Designing a minibinder against a Streptomyces WXG100 protein

The surface our binder covers is mostly helical, with a nonpolar stretch of tryptophan, tyrosine and leucine, arginines and acidic residues alongside, and a loop at one end. It belongs to our target, a WXG100 family type VII secretion target protein from Streptomyces.

The target sequence, possibly one domain of the protein: MSHTFEELVAKQRAADEAHTRVEQLRETYGPPAQERWTGTQSGTYETALRAWRDLARDLQTALSEYASEAGRPRPEIETEVERAARSGPADGGAPGTDGA

The starting binder, 87 residues long: GPSLDELIRAALELVEWAKELLEKGKDLSDEERRRFDRAFDDLLEAKEDLQRAVRRGDDEAAIAAAFDVIERAEDLIFAFWRSSPSQ

The predicted pose of the binder on its target:
């Protein structure tokens, strides 16, 4: 098996953290089309955006492979992984799609 | 995190950002402007490819096309910023 559900949740958390950093930089620096960002600001933002894109791709590749191997619809897997990434440890393994 | 829908939205937002930068960029030489305009036209073609993949429900093609749009937009946006003489 290429991936575990727990690995997908970790990838989701990493991508979410990277996306949050991109958003925080944009908020701090102001609208890029309306502001003259310094070379340091634009370089820092570029690094953050590329890091997010790399993590997003890693996540999307893993989701596709997991869904294919499980024979399940990709959107179903995405919802489960997103929910788990927002939650703490599994809430008791209730029947359904919540836990790994 | 980046569901496919979020990835598509991010790609389309970056296209709009690139468009705004080119419309408001006043310190480009004629040669730079032609180069960025051509790159933006190529970016719009990548956007159309993404939209076609989405319409036909081809998730794998849509994912690949979304990353192609994002990468092209990144290259354009950050090359535009590097063209500033005050860097």
């Amino acid at each position: 098996m290429s991936h575990t559900f727990e690995e997908l949740v970790a990838k989701q958390r990493a991508a979410d953290e990277a996306h949050t950093r991109v958003e925080q930089l944009r908020e701090t620096y102001g609208p890029p089309a309306q502001e003259r960002w310094t070379g340091t600001q634009s370089g820092t933002y570029e690094t953050a955006l590329r890091a997010w894109r790399d993590l997003a791709r890693d996540l999307q590749t893993a989701l596709s492979e997991y869904a294919s191997e499980a024979g399940r619809p990709r959107p179903e897997i995405e919802t489960e992984v997103e929910r788990a990434a927002r939650s703490g440890p599994a809430d008791g393994g209730a029947p359904g799609t919540d836990g790994a | 995190g980046p569901s496919l829908d979020e990835l598509i939205r991010a790609a389309l937002e970056l296209v709009e950002w690139a468009k705004e930068l080119l419309e408001k960029g006043k310190d480009l030489s004629d040669e730079e402007r032609r180069r960025f305009d051509r790159a933006f036209d190529d970016l719009l073609e990548a956007k159309e490819d993404l939209q076609r993949a989405v319409r036909r429900g081809d998730d794998e093609a849509a994912i690949a096309a979304a990353f192609d749009v994002i990468e092209r937009a990144e290259d354009l946006i950050f090359a535009f910023w590097r063209s500033s003489p005050s860097q």

The binder meets this surface mainly with its first and third helices. Every structure and outcome here reflects a computed view of the interface, and none is a laboratory measurement. Each design makes one replacement in the parent, the best binder so far, and is judged against it.

Is I63D predicted to make a better binder, a worse one, or an equivalent one? A worse one. Ile63, on the binder's third helix, rests against the target's Gln60 and Arg74. Aspartate hydrogen-bonds to the first and forms a salt bridge with the second, but it also sits near the target's Glu78, and the binder's Glu60 loses its hydrogen bond to the target's Ser64. Repulsion and the cost of taking a charge out of water may outweigh the new bonds.

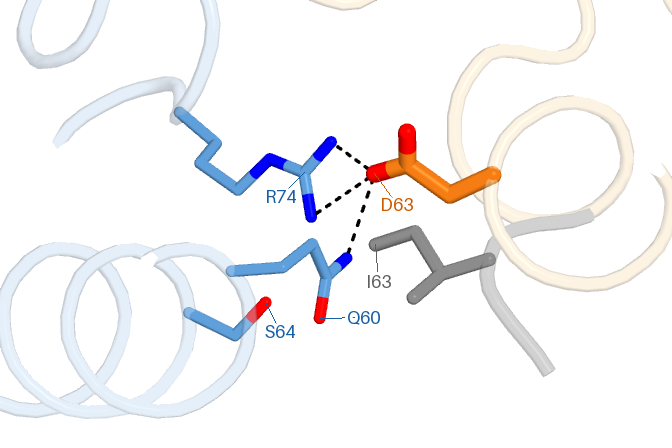
I63D beside the target's Gln60, Ser64 and Arg74, with the old side chain gray, the new one orange and target residues blue. Dashes in these pictures mark polar contacts in a single prediction; a bond that most other predictions lack is treated as absent in the text.

What does L7E do to the interaction with the target? It is predicted to loosen it greatly. Leu7, on the binder's first helix, lies against the target's Trp52. With glutamate, the binder cannot be placed reliably, so we have no new contacts to read. A charge is probably a poor substitute for leucine against this aromatic ring.

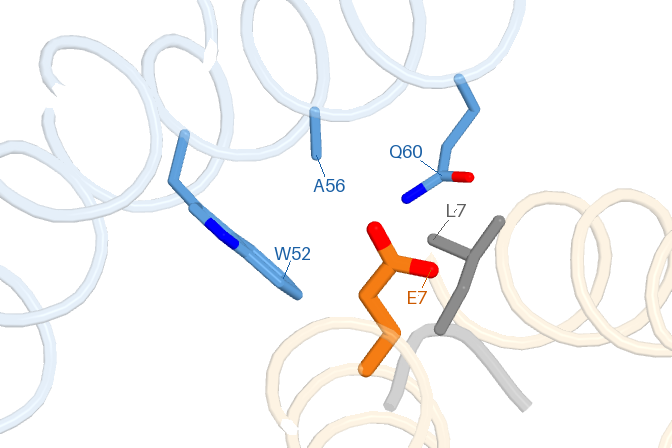
L7E with the target's Trp52, Ala56 and Gln60.

Can you tell whether I70D damages the interface? Yes, predicted binding suffers. The binder's Ile70, on the third helix, touches the target's Trp52 and Arg53. Aspartate forms a salt bridge with Arg53 but gives up Trp52, and the bridge from the binder's Glu71 to the target's Arg57 disappears. The new charge pair apparently cannot repay the lost nonpolar contact, even with added contacts at the binder's amino terminus.

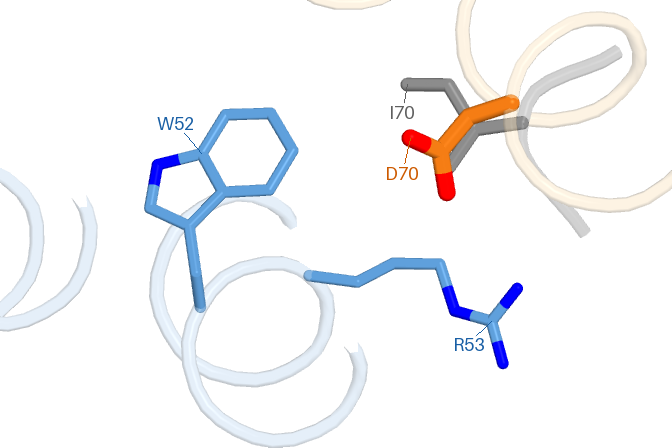
I70D with the target's Trp52 and Arg53.

Which way does the predicted affinity move with G1Q? Nowhere; it stays about level. The binder's Gly1 makes a backbone hydrogen bond to the target's Asp16, whereas glutamine only grazes the target's Glu82. The binder's Ser3 gains a backbone hydrogen bond to that glutamate, perhaps making an even trade.

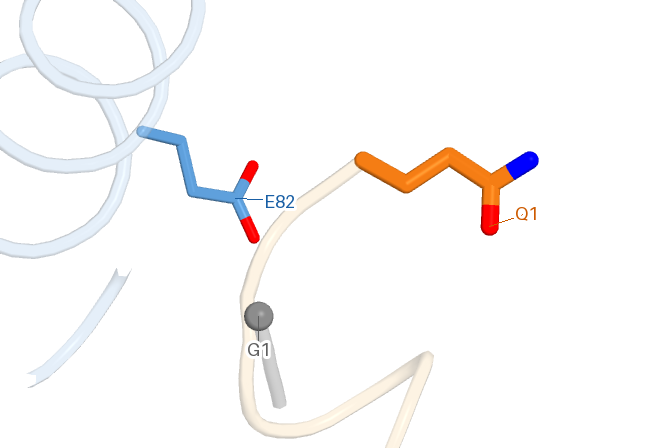
G1Q near the target's Glu82, with the old binder laid onto the new pose.

How would you describe the impact of I63M on binding? Negligible, by prediction. Methionine keeps isoleucine's contact with the target's Gln60 and lets go of the target's Arg74. Set beside aspartate, this suggests that staying uncharged matters more here than exact shape. The starting binder remains the parent.

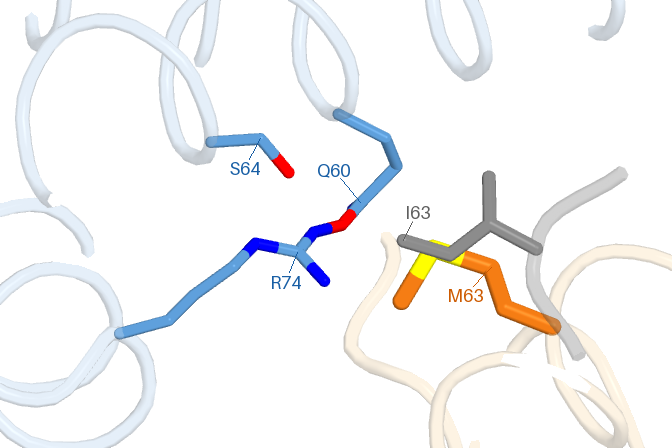
I63M with the target's Gln60, Ser64 and Arg74.

Does F78M sacrifice binding strength? No, predicted strength improves greatly, and this design becomes the parent. Phe78, on the binder's third helix, meets the target's Tyr45, Glu46 and Leu49; methionine keeps Tyr45 and Glu46. At the far end of the interface, the binder's Gly1 gains a backbone hydrogen bond to the target's Glu78, and the binder's Pro2 settles against that residue and neighboring Thr79. A flexible side chain may let the whole binder seat better than the rigid ring does, though the local contacts alone do not explain the gain.

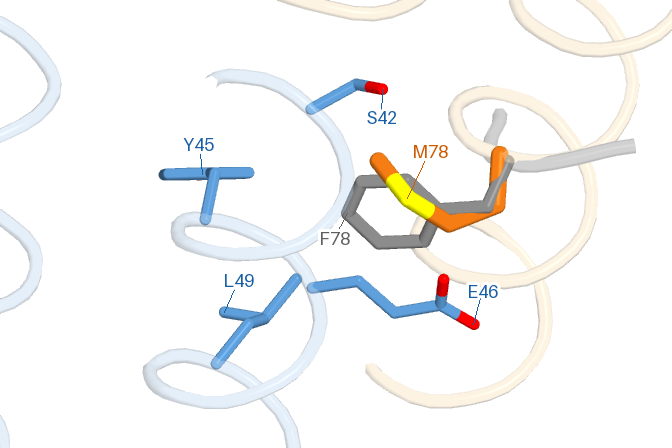
F78M with the target's Ser42, Tyr45, Glu46 and Leu49.

Better, worse or equivalent: where would you place P2G? Worse, in the prediction. Pro2 begins the binder's first helix and nestles against the target's Glu78, Thr79 and Glu82. Glycine merely brushes the glutamates, and the binder's Ser3 loses a backbone hydrogen bond to the target's Glu78. Removing the side chain probably costs both contact surface and backbone order.

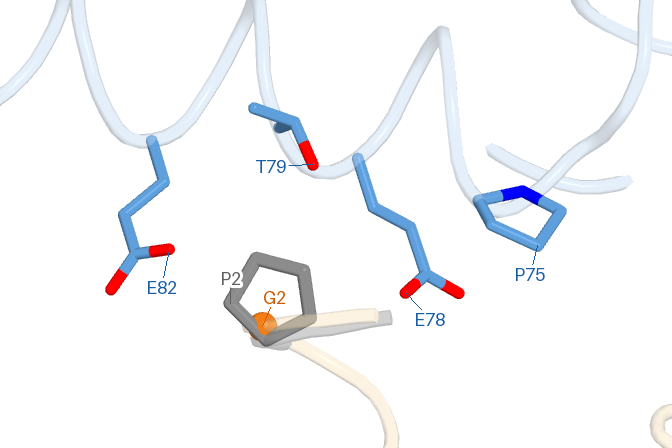
P2G with the target's Pro75, Glu78, Thr79 and Glu82.

What does E13R do to the interaction? Nothing notable; the modelled interaction holds. Glu13, on the binder's first helix, sits near the like charge of the target's Glu23. Arginine turns that into a salt bridge but approaches the target's Arg26, so it may simply exchange one repulsion for another.

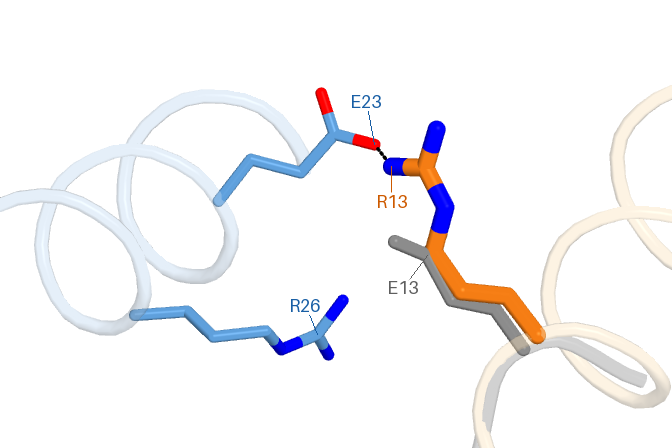
E13R with the target's Glu23 and Arg26.

Would you say E74Q damages the interface? No, binding is expected to hold. Glu74, on the binder's third helix, touches the target's Leu49 and bridges to its Arg50 and Arg53, while lying near its Glu46. Glutamine keeps Leu49 and hydrogen-bonds to Arg53. Relief from the neighboring negative charge may offset the lost salt bridges.

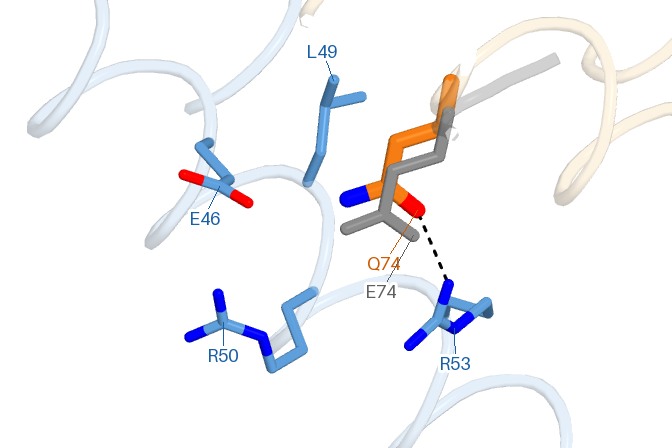
E74Q with the target's Glu46, Leu49, Arg50 and Arg53.

In which direction does P2R move the affinity? In neither; the computed affinity stays put. Proline's contacts with the target's Glu78, Thr79 and Glu82 give way to an arginine that lies along the target's Pro75 and Glu78 and forms a salt bridge with the latter. However, it nears the target's Arg74, and the binder's Gly1 loses its backbone hydrogen bond. Unlike glycine, arginine seems to give back about what it takes.

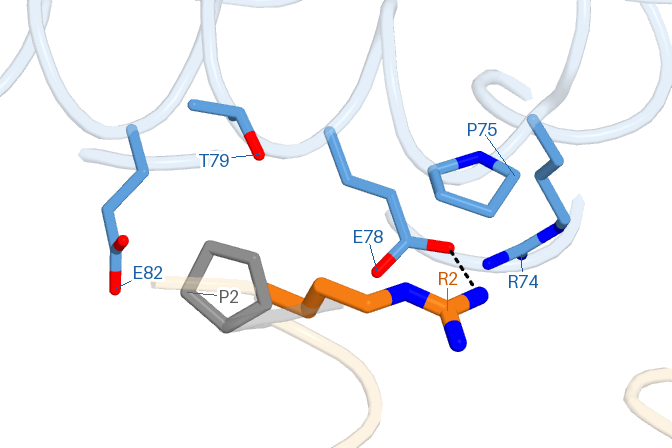
P2R with the target's Arg74, Pro75, Glu78, Thr79 and Glu82.

What impact would you expect from I63V? A negligible one on predicted binding. In this parent the binder's Ile63 touches only the target's Gln60, and the smaller valine does the same. As with methionine, another nonpolar side chain appears sufficient.

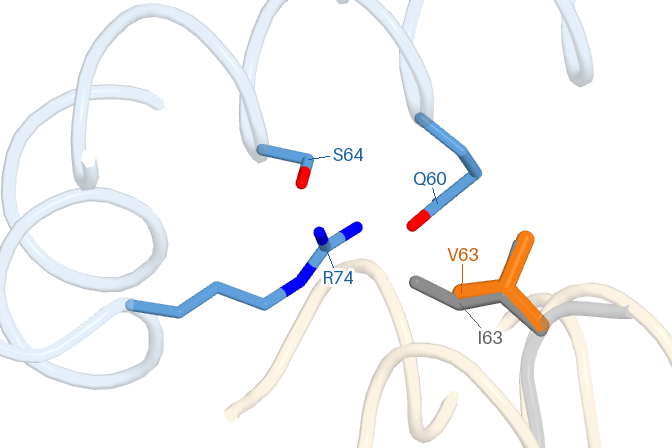
I63V with the target's Gln60, Ser64 and Arg74.

Does F67T cost binding strength? Yes, the predicted loss is large. Phe67, on the binder's third helix, spreads across the target's Arg53, Ala56, Arg57 and Gln60. With threonine, no dependable arrangement of the complex emerges. Long polar side chains offer hydrocarbon stems for a ring to lie on, and threonine is presumably too short to cover them.

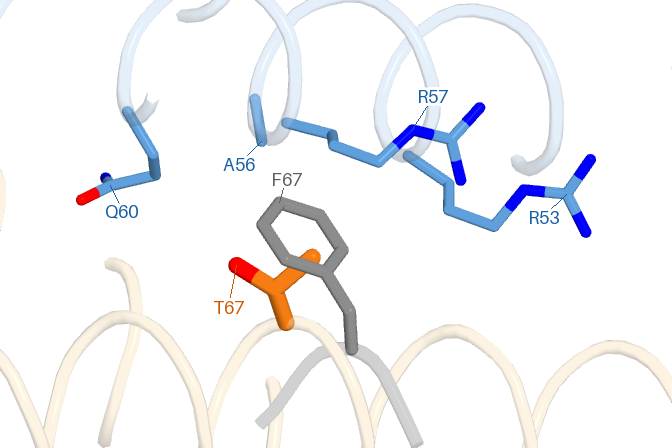
F67T with the target's Arg53, Ala56, Arg57 and Gln60.

Does L7W give a better, worse or equivalent binder? A far worse one, by prediction. In the current parent, the binder's Leu7 leans on the target's Gln60; with tryptophan, the binder's position becomes uncertain. Since glutamate also fares badly here, the site seems to require both modest size and nonpolar character.

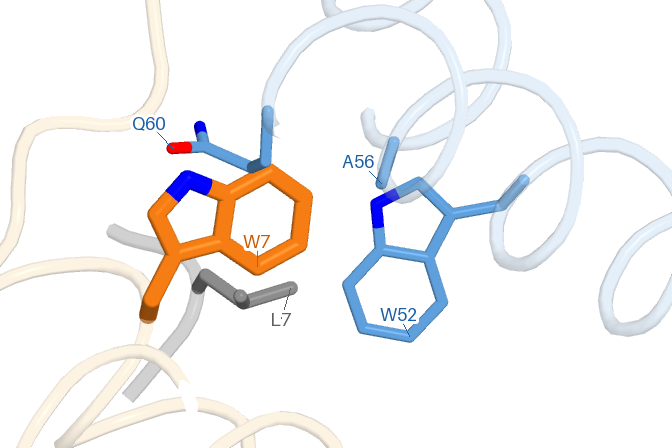
L7W with the target's Trp52, Ala56 and Gln60.

What happens to the interaction with E71R? Little; it is predicted to hold. Glu71, on the binder's third helix, touches the target's Arg53 and forms a salt bridge with its Arg57. Arginine loses the bridge yet stays against Arg53 despite their like charges. That bridge appears dispensable, perhaps because water screens the charges here.

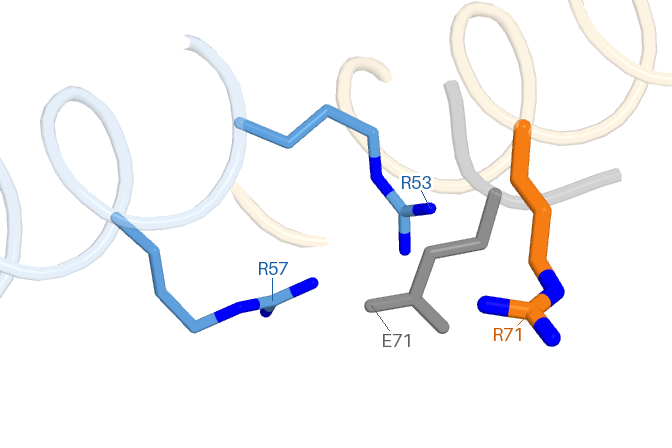
E71R with the target's Arg53 and Arg57.

Can you say whether W81L damages the interface? No, predicted binding benefits, and the replacement joins F78M in the parent. Trp81, late in the binder's third helix, contacts the target's Pro32, Trp37 and Ser42. Leucine keeps the loop residues Pro32 and Trp37, and the binder's Glu74 no longer sits close to the target's Glu46. A smaller nonpolar group may fit the loop more comfortably, with the eased repulsion possibly helping.

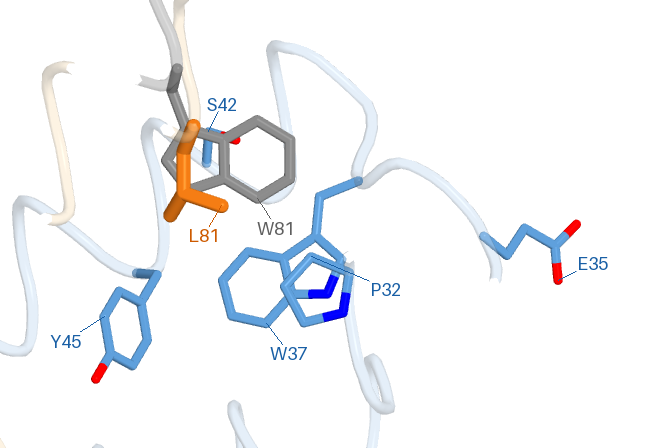
W81L with the target's Pro32, Glu35, Trp37, Ser42 and Tyr45.

Which way does affinity go with E6K? It is predicted to stay where it is. Glu6, on the binder's first helix, lies near the target's acidic Asp16 and Glu82, and lysine forms salt bridges with both. Elsewhere, the binder gains a backbone hydrogen bond to the target's Arg36 and loses touch with its Ala33. These contacts look favorable on balance and do not explain the lack of gain.

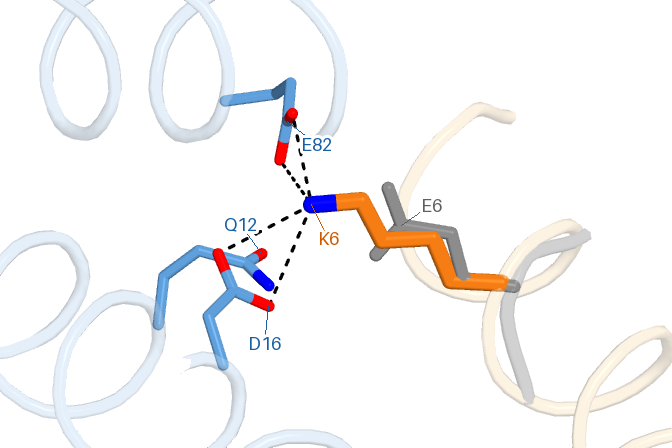
E6K with the target's Gln12, Asp16 and Glu82.

How would you rate the effect of E74D? Most likely negligible, as modelled. The shorter aspartate keeps glutamate's contact with the target's Leu49 and its bridge to the target's Arg53, but drops the target's Arg50. Together with the glutamine design, this suggests that the binder can spare its link from position 74 to that arginine.

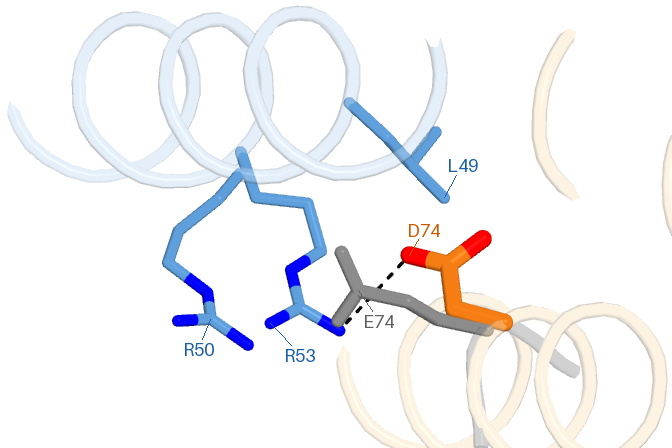
E74D with the target's Leu49, Arg50 and Arg53.

Is binding strength sacrificed with F67Y? Yes, predicted strength falls sharply. Where the binder's phenylalanine spans the target's Arg53, Ala56, Arg57 and Gln60, tyrosine retains only Arg57. A new contact between the binder's Trp17 and the target's Pro31 does not compensate. The added hydroxyl probably finds no room or partner and displaces the ring.

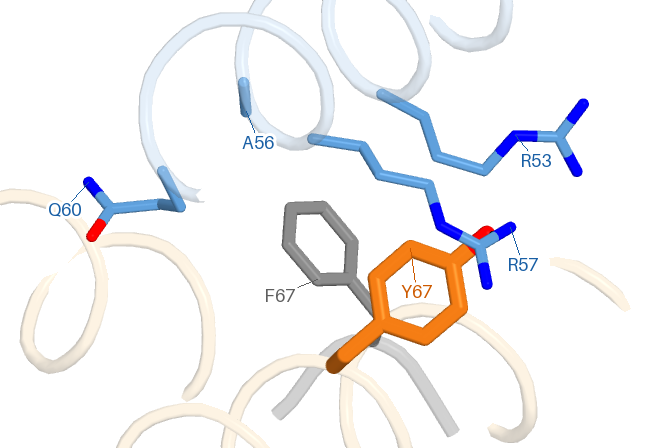
F67Y with the target's Arg53, Ala56, Arg57 and Gln60.

The best design overall carries F78M and W81L. It is predicted to bind far better than the starting binder, and its interface is modelled with confidence.

Its sequence: GPSLDELIRAALELVEWAKELLEKGKDLSDEERRRFDRAFDDLLEAKEDLQRAVRRGDDEAAIAAAFDVIERAEDLIMAFLRSSPSQ

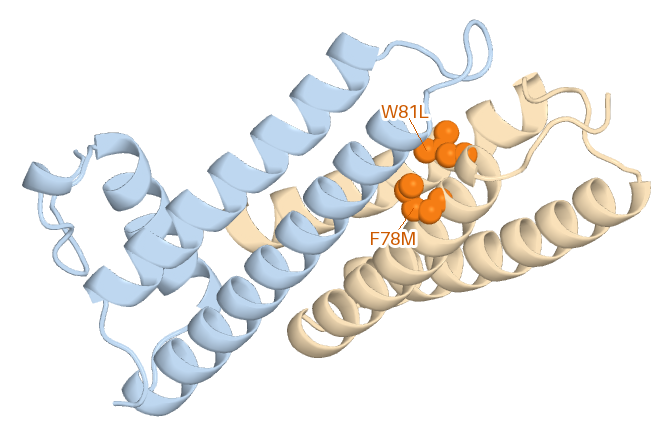
The whole final complex, with the target pale blue, the binder pale orange and the side chains from F78M and W81L as orange spheres.

So what does this target want from a binder? The predictions favor well-fitted nonpolar side chains along the target helix running through Trp52 and Gln60: leucine at binder position 7, phenylalanine at 67 and isoleucine at 70. Toward the target's Tyr45 and its Pro32 to Trp37 loop, they favor methionine at binder position 78 and leucine at 81 over the larger aromatic rings. Binder position 63 accepts isoleucine, valine or methionine, and position 2 accepts proline or arginine.

In the binder, the predictions argue against acidic residues at 7, 63 and 70, tryptophan at 7, glycine at 2, and threonine or even tyrosine at 67. The replacements tried at 6, 13, 71 and 74 change little, so on this surface they favor refining nonpolar fit over adding salt bridges.